Designing a nanobody against a STAS domain-containing protein

The target was a STAS domain-containing protein from unclassified Spirochaetota.

Target sequence: MDKYRYISAVEIKRKGDVVIISLPKYFYIGNIAEIEGAWDKIINNEASVIGFDCDKLEFIDSSAIGTLVKFFNSSVKNNVGMYVFGLRSELQKIFDTTKINRVMSVISKEEFEERFLQ

Starting nanobody, numbered sequentially along the chain: QVQLVETGGGLVQAGGSLRLSCVASGGTDSIRSEGWFRQAPGKERDFVAGINVSNGNTYYQDSVKGRFTISRDNAKNTVYLQMNSLKPEDTAVYYCKAYVLVNPPNGEFDAVWGRGTLVTVSS

Predicted structure:
């Protein structure tokens, strides 16, 4: 059982010009600043493609969804490809309902690996 | 459809220099970033250097920092790799890669690769 207050450890992996930000179990109002910090370190100089690995992600709130939209807009301004991948089906339904998958590229982990991590 | 052609590879003695060129053609306005990769025999393809087309920022694998310089001539749609102080371990086929915006509404990129150019550094 996780603690009441979970401040996630954001994991960052790099392979060449691709950076992967592994989202923690929870992405919500309580840890947005940490995830923004990781984004800010990468977006201007460090990658051609940024992928959000959602393999561990079990919960996302509306504030975090809004943060992803903010990151997407930043990626467009900076000529960086942004991808969200590995969503479990429950979260995919949230992305479908909010139409976030019409705004940004949401793909499978297998597709992301094939296209960007060869 | 973007096509990339590398030139400038060859045989050079250790300590020497080479300059690689990668000319892009076909739909080049959609290119968002470019880079160089290399593959030695029996090894995985490794990142060497990259450049962001929008702001000109560059980044390098640690092993080539201070020796290699990536640059881009936007008017000619050409990216260069200046390789100085070459070492035998730099021997590889060098590939140019571009990320191309293929779906503007969702910011989707696709990767395009050149055919490669061989660099051999003799001791």
């Amino acid at each position: 059982m996780d603690k009441y207050r979970y401040i996630s450890a954001v994991e960052i992996k790099r392979k060449g010009d691709v950076v992967i930000i592994s989202l923690p179990k929870y992405f919500y109002i309580g840890n947005i600043a940490e995830i923004e910090g990781a984004w800010d370190k990468i977006i201007n100089n460090e990658a051609s493609v940024i992928g959000f690995d959602c393999d561990k992600l079990e919960f996302i709130d509306s504030s975090a969804i809004g943060t992803l939209v903010k990151f997407f807009n930043s990626s467009v301004k900076n000529n960086v490809g942004m991808y969200v991948f590995g969503l479990r089906s429950e979260l995919q339904k949230i992305f479908d309902t909010t139409k976030i998958n019409r705004v940004m590229s949401v793909i499978s982990k297998e597709e992301f690996e094939e296209r960007f991590l060869q | 459809q973007v096509q990339l052609v590398e030139t400038g590879g060859g045989l050079v003695q250790a300590g020497g220099s080479l300059r690689l060129s990668c000319v892009a053609s076909g739909g080049t306005d959609s290119i968002r970033s470019e880079g160089w990769f290399r593959q030695a025999p029996g090894k995985e393809r490794d990142f060497v250097a990259g450049i962001n087309v929008s702001n000109g920022n560059t980044y390098y694998q640690d092993s080539v920092k201070g020796r290699f310089t990536i640059s881009r001539d936007n008017a000619k749609n050409t990216v260069y790799l200046q390789m100085n102080s070459l070492k035998p371990e730099d021997t590889a086929v060098y590939y140019c890669k571009a990320y191309v915006l293929v779906n503007p509404p969702n910011g989707e990129f696709d990767a395009v690769w050149g055919r490669g150019t061989l660099v051999t550094v003799s001791s």

All structures and binding outcomes described here were computed, and none was measured.

Trial 1. S54Y, in CDR2, ranked far worse than the starting design. The serine had rested against N79, in a target loop, but with tyrosine the binder had no reliable pose. A rigid aromatic ring may have been hard to fit beside this polar loop.

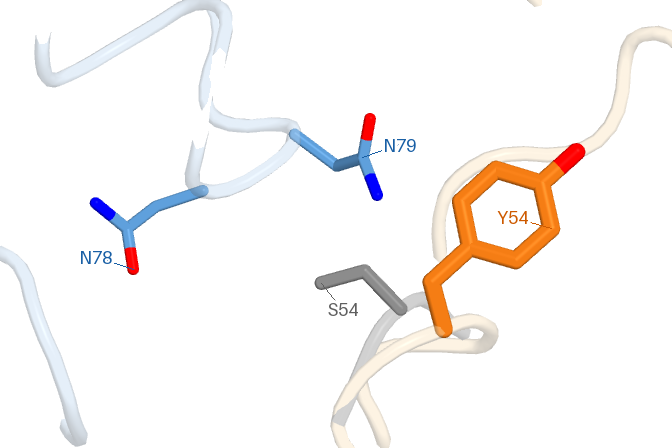
S54Y near target N78 and N79, with the old side chain in gray, the new one in orange and target residues in blue. The close-ups each come from a single predicted structure, whose polar contacts are dashed; the text follows the consensus of the predictions, so the two can differ.

Trial 2. With S54R, predicted binding was essentially unchanged. Arginine lay against target N79 as serine had, and its charge found no partner. Size alone therefore seemed not to explain the tyrosine result, since a long, flexible side chain was tolerated. The starting design remained the running best.

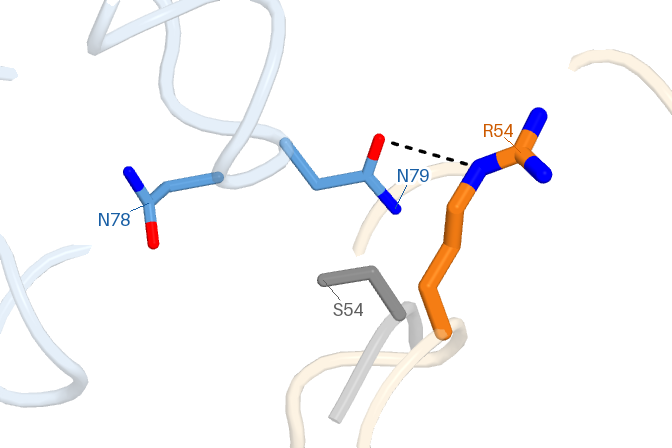
S54R with target N78 and N79.

Trial 3. E108D, in CDR3, was predicted to be strongly beneficial. Glutamate had packed against target Y83 and R115 and formed a salt bridge with the arginine. Aspartate kept that bridge and hydrogen-bonded to Y83, a strand residue, while the backbone of binder N106 gained a hydrogen bond to target S105. Shortening the side chain by one methylene probably placed the carboxylate where it could serve both partners. E108D was carried forward in the new running best.

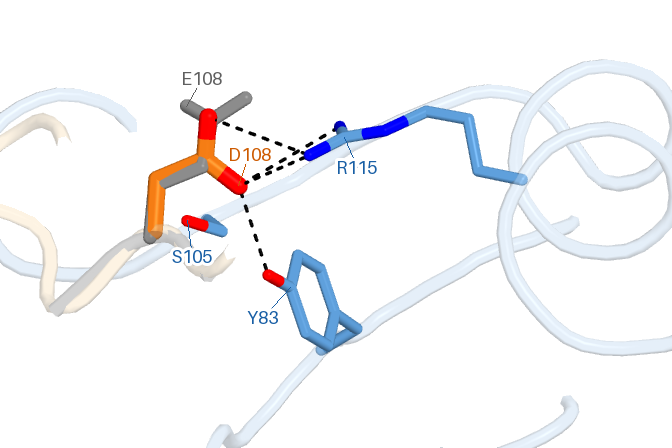
E108D among target Y83, S105 and R115.

Trial 4. G107R scored far below the running best. This CDR3 glycine had only grazed target F72, G81, Y83 and S105, whereas arginine packed against F72 and V76. The new packing did not pay off, perhaps because the loop needed the small size or backbone freedom of glycine.

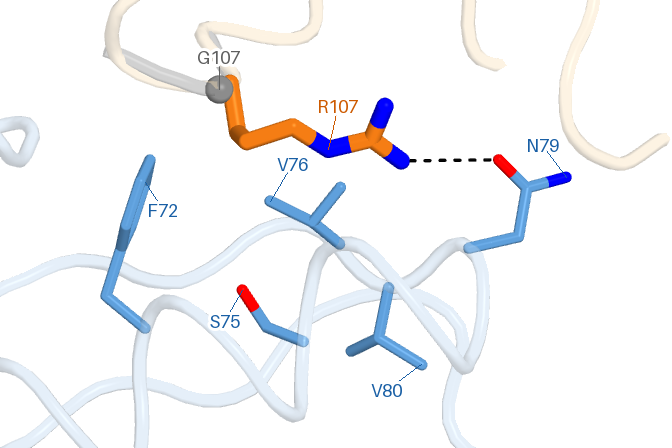
G107R beside target F72, S75, V76, N79 and V80.

Trial 5. Predicted binding was greatly reduced by G107S/F109L, both in CDR3. Binder F109 had lain against target N79, V80 and G81, with its backbone hydrogen-bonded to Y83 and R115, and G107 had made only glancing contact. The variant could not be placed with confidence. Either a stiffer loop or the loss of the ring could have been responsible, and this trial could not separate them.

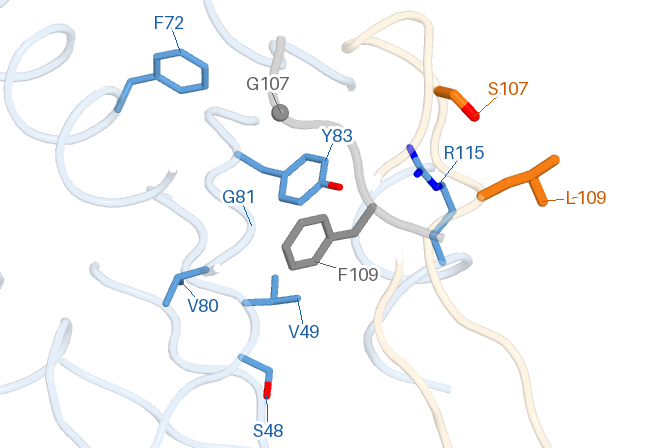
G107S/F109L laid onto the earlier design's pose, with target S48, V49, F72, V80, G81, Y83 and R115.

Trial 6. The CDR1 replacement R32S was predicted to be highly deleterious. Arginine had leaned on target N79, but the binder shifted and serine met target G37 instead. Binder framework residues F37 and F47 lost their packing against target D17, and the salt bridge from binder K97 to D17 also disappeared. The long arginine may have helped hold the whole nanobody in position.

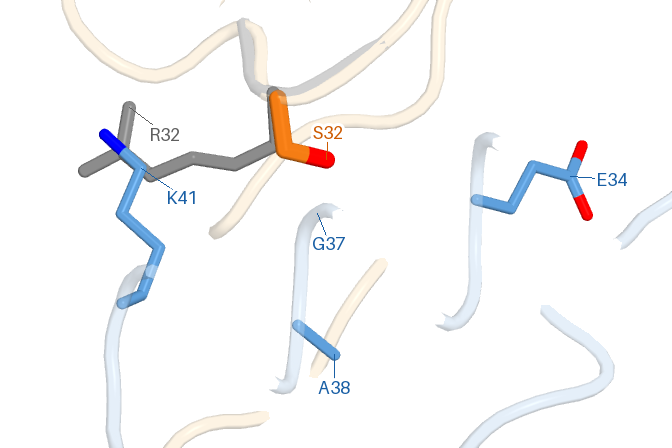
R32S with the old binder laid onto the new pose, near target E34, G37, A38 and K41.

Trial 7. G107I ranked far worse than the running best. In place of glycine's light contacts around target F72, isoleucine left no dependable pose. Hydrophobic and charged side chains had now both fared poorly here, which suggested a limit on space or backbone shape rather than a need for different chemistry.

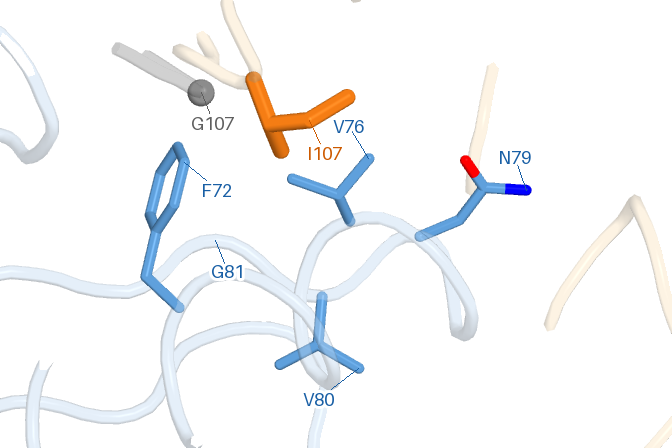
G107I next to target F72, V76, N79, V80 and G81.

Trial 8. Y99V, in CDR3, sharply reduced predicted binding. Tyrosine had hydrogen-bonded to target D17 and packed against D17, S48, V49 and F116. With valine, the binder's placement became uncertain. Valine lacks both the hydroxyl and the reach of the ring, so it probably could not span this partly polar, partly hydrophobic patch.

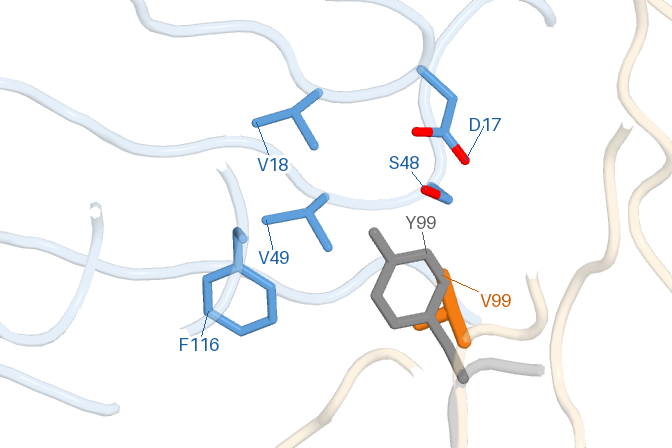
Y99V facing target D17, V18, S48, V49 and F116.

Trial 9. S54L/F109Y scored well below the running best, a large drop. In that design, binder S54 had both touched and hydrogen-bonded to target N79, while F109 had covered the target stretch from N79 to G81. No trustworthy pose emerged for the variant. Leucine could not supply serine's side-chain hydrogen bond, and tyrosine's hydroxyl may have crowded the site, but neither effect was isolated.

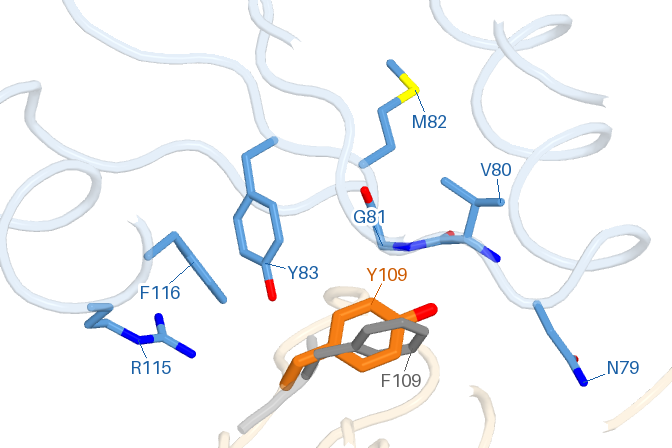
F109Y laid onto the earlier design's pose, with target N79, V80, G81, M82, Y83, R115 and F116.

Trial 10. R32N was predicted to be strongly deleterious. Arginine's contact with target N79 gave way to a model with no settled binding position. Asparagine, like serine, is shorter and uncharged, so arginine's length, its charge or both appeared to matter.

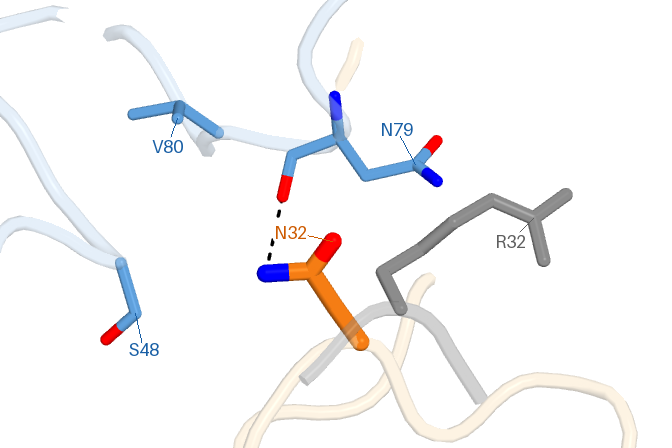
R32N near target S48, N79 and V80.

Trial 11. Predicted binding fell steeply with F109D. Phenylalanine had packed along target N79, V80 and G81, whereas the aspartate variant had no convincing pose. A short, charged side chain was probably a poor substitute for a nonpolar one here, because burying a carboxylate strips away its water at considerable cost.

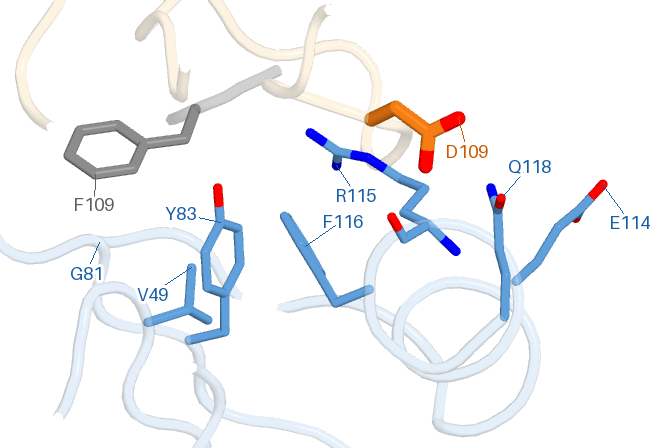
F109D laid onto the earlier design's pose, with target V49, G81, Y83, E114, R115, F116 and Q118.

Trial 12. D108N ranked much worse than the running best. Aspartate's salt bridge to target R115 and hydrogen bond to Y83 were exchanged for a hydrogen bond to target S105. Binder F37, Y59 and N106 also lost their packing against target D17, A47 and M104, respectively. Because asparagine is nearly the same size as aspartate, the result pointed to the negative charge as the essential feature.

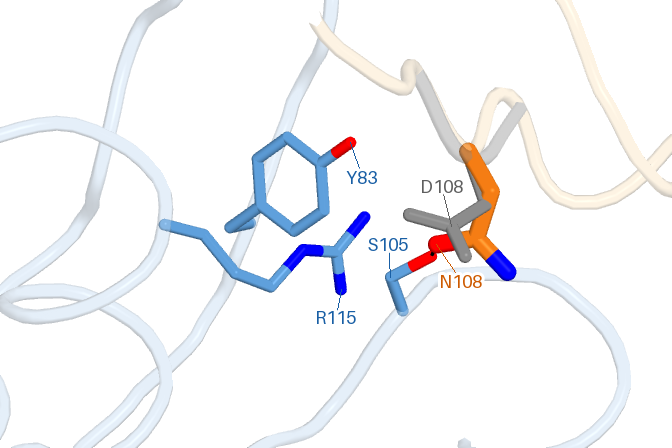
D108N among target Y83, S105 and R115.

Trial 13. The CDR2 pair S54T/N57D scored far below the running best. Binder S54 had hydrogen-bonded to target N79, and N57 had just brushed target N44. The variant's pose was too uncertain to interpret. Threonine added a branch and aspartate added a charge, but the contacts did not show which was to blame.

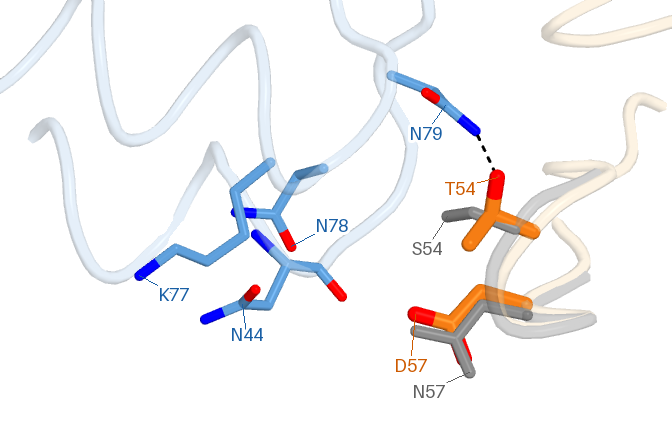
S54T/N57D with target N44, K77, N78 and N79.

Trial 14. N106W, in CDR3, was predicted to be very deleterious. Asparagine had packed against target M104, and its backbone had hydrogen-bonded to S105. Tryptophan instead lay against R102 and V103 in the adjoining target helix. Accommodating the large ring probably pulled the loop away from its backbone bonds, a loss the new packing did not repay.

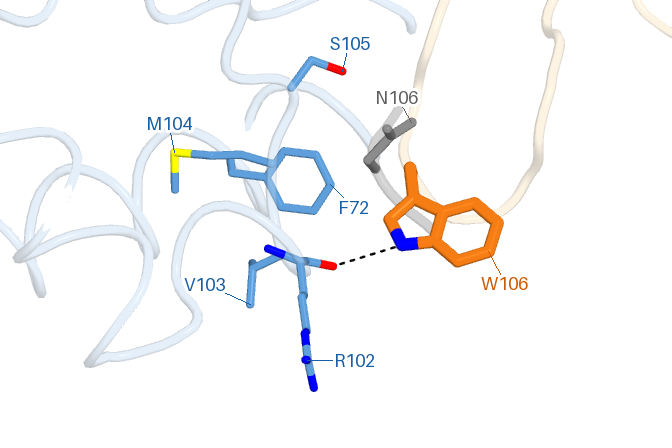
N106W beside target F72, R102, V103, M104 and S105.

Trial 15. With V53T/F109L, predicted binding was improved. In CDR2, valine had scarcely reached target N79, whereas the similarly shaped threonine hydrogen-bonded to it. Neighbouring binder S54 gained packing against target N78 and a hydrogen bond to its backbone. Leucine packed only against target G81 but kept the backbone bonds to Y83 and R115. Neither replacement was tested alone, so the gain belonged to the pair. Leucine's presence here did suggest that G107S had been the main problem in trial 5. This variant became the running best.

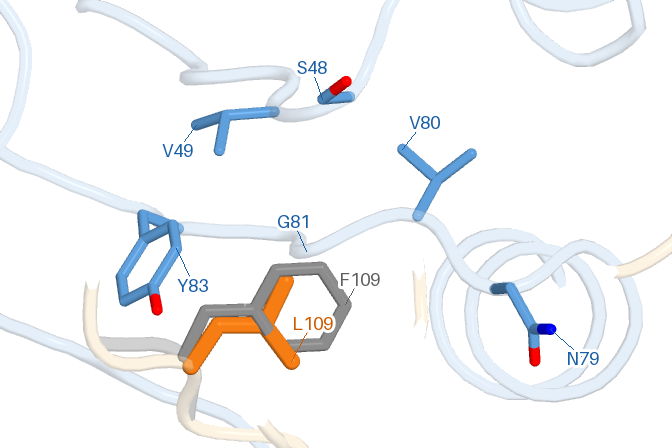
F109L with target S48, V49, N79, V80, G81 and Y83.

The best design overall carried V53T/E108D/F109L. It ranked far better than the starting nanobody, and its interface was modelled with confidence.

Final sequence: QVQLVETGGGLVQAGGSLRLSCVASGGTDSIRSEGWFRQAPGKERDFVAGINTSNGNTYYQDSVKGRFTISRDNAKNTVYLQMNSLKPEDTAVYYCKAYVLVNPPNGDLDAVWGRGTLVTVSS

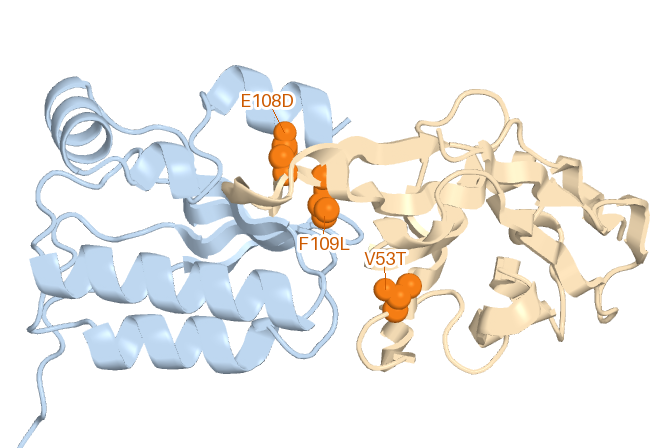
The whole final complex, with the target in pale blue, the binder in pale orange and side chains that differ from the start as orange spheres.

For this target, the predictions favored a short acidic side chain at binder position 108, engaging target Y83 and R115. Around it they favored glycine at 107, asparagine at 106 with its backbone bonded to target S105, and a nonpolar residue at 109, either phenylalanine or, alongside T53, leucine. Target D17 was held by binder K97, Y99, F37 and F47, with the Y99 ring also reaching target V49 and F116. Target N78 and N79 suited small hydrogen-bonding residues at binder positions 52 to 54, supported by the long R32, although arginine was also tolerated at 54. The predictions argued against shortening R32 or Y99, neutralizing D108, placing an acid at 109, adding a side chain at 107, or introducing tyrosine at 54 or tryptophan at 106.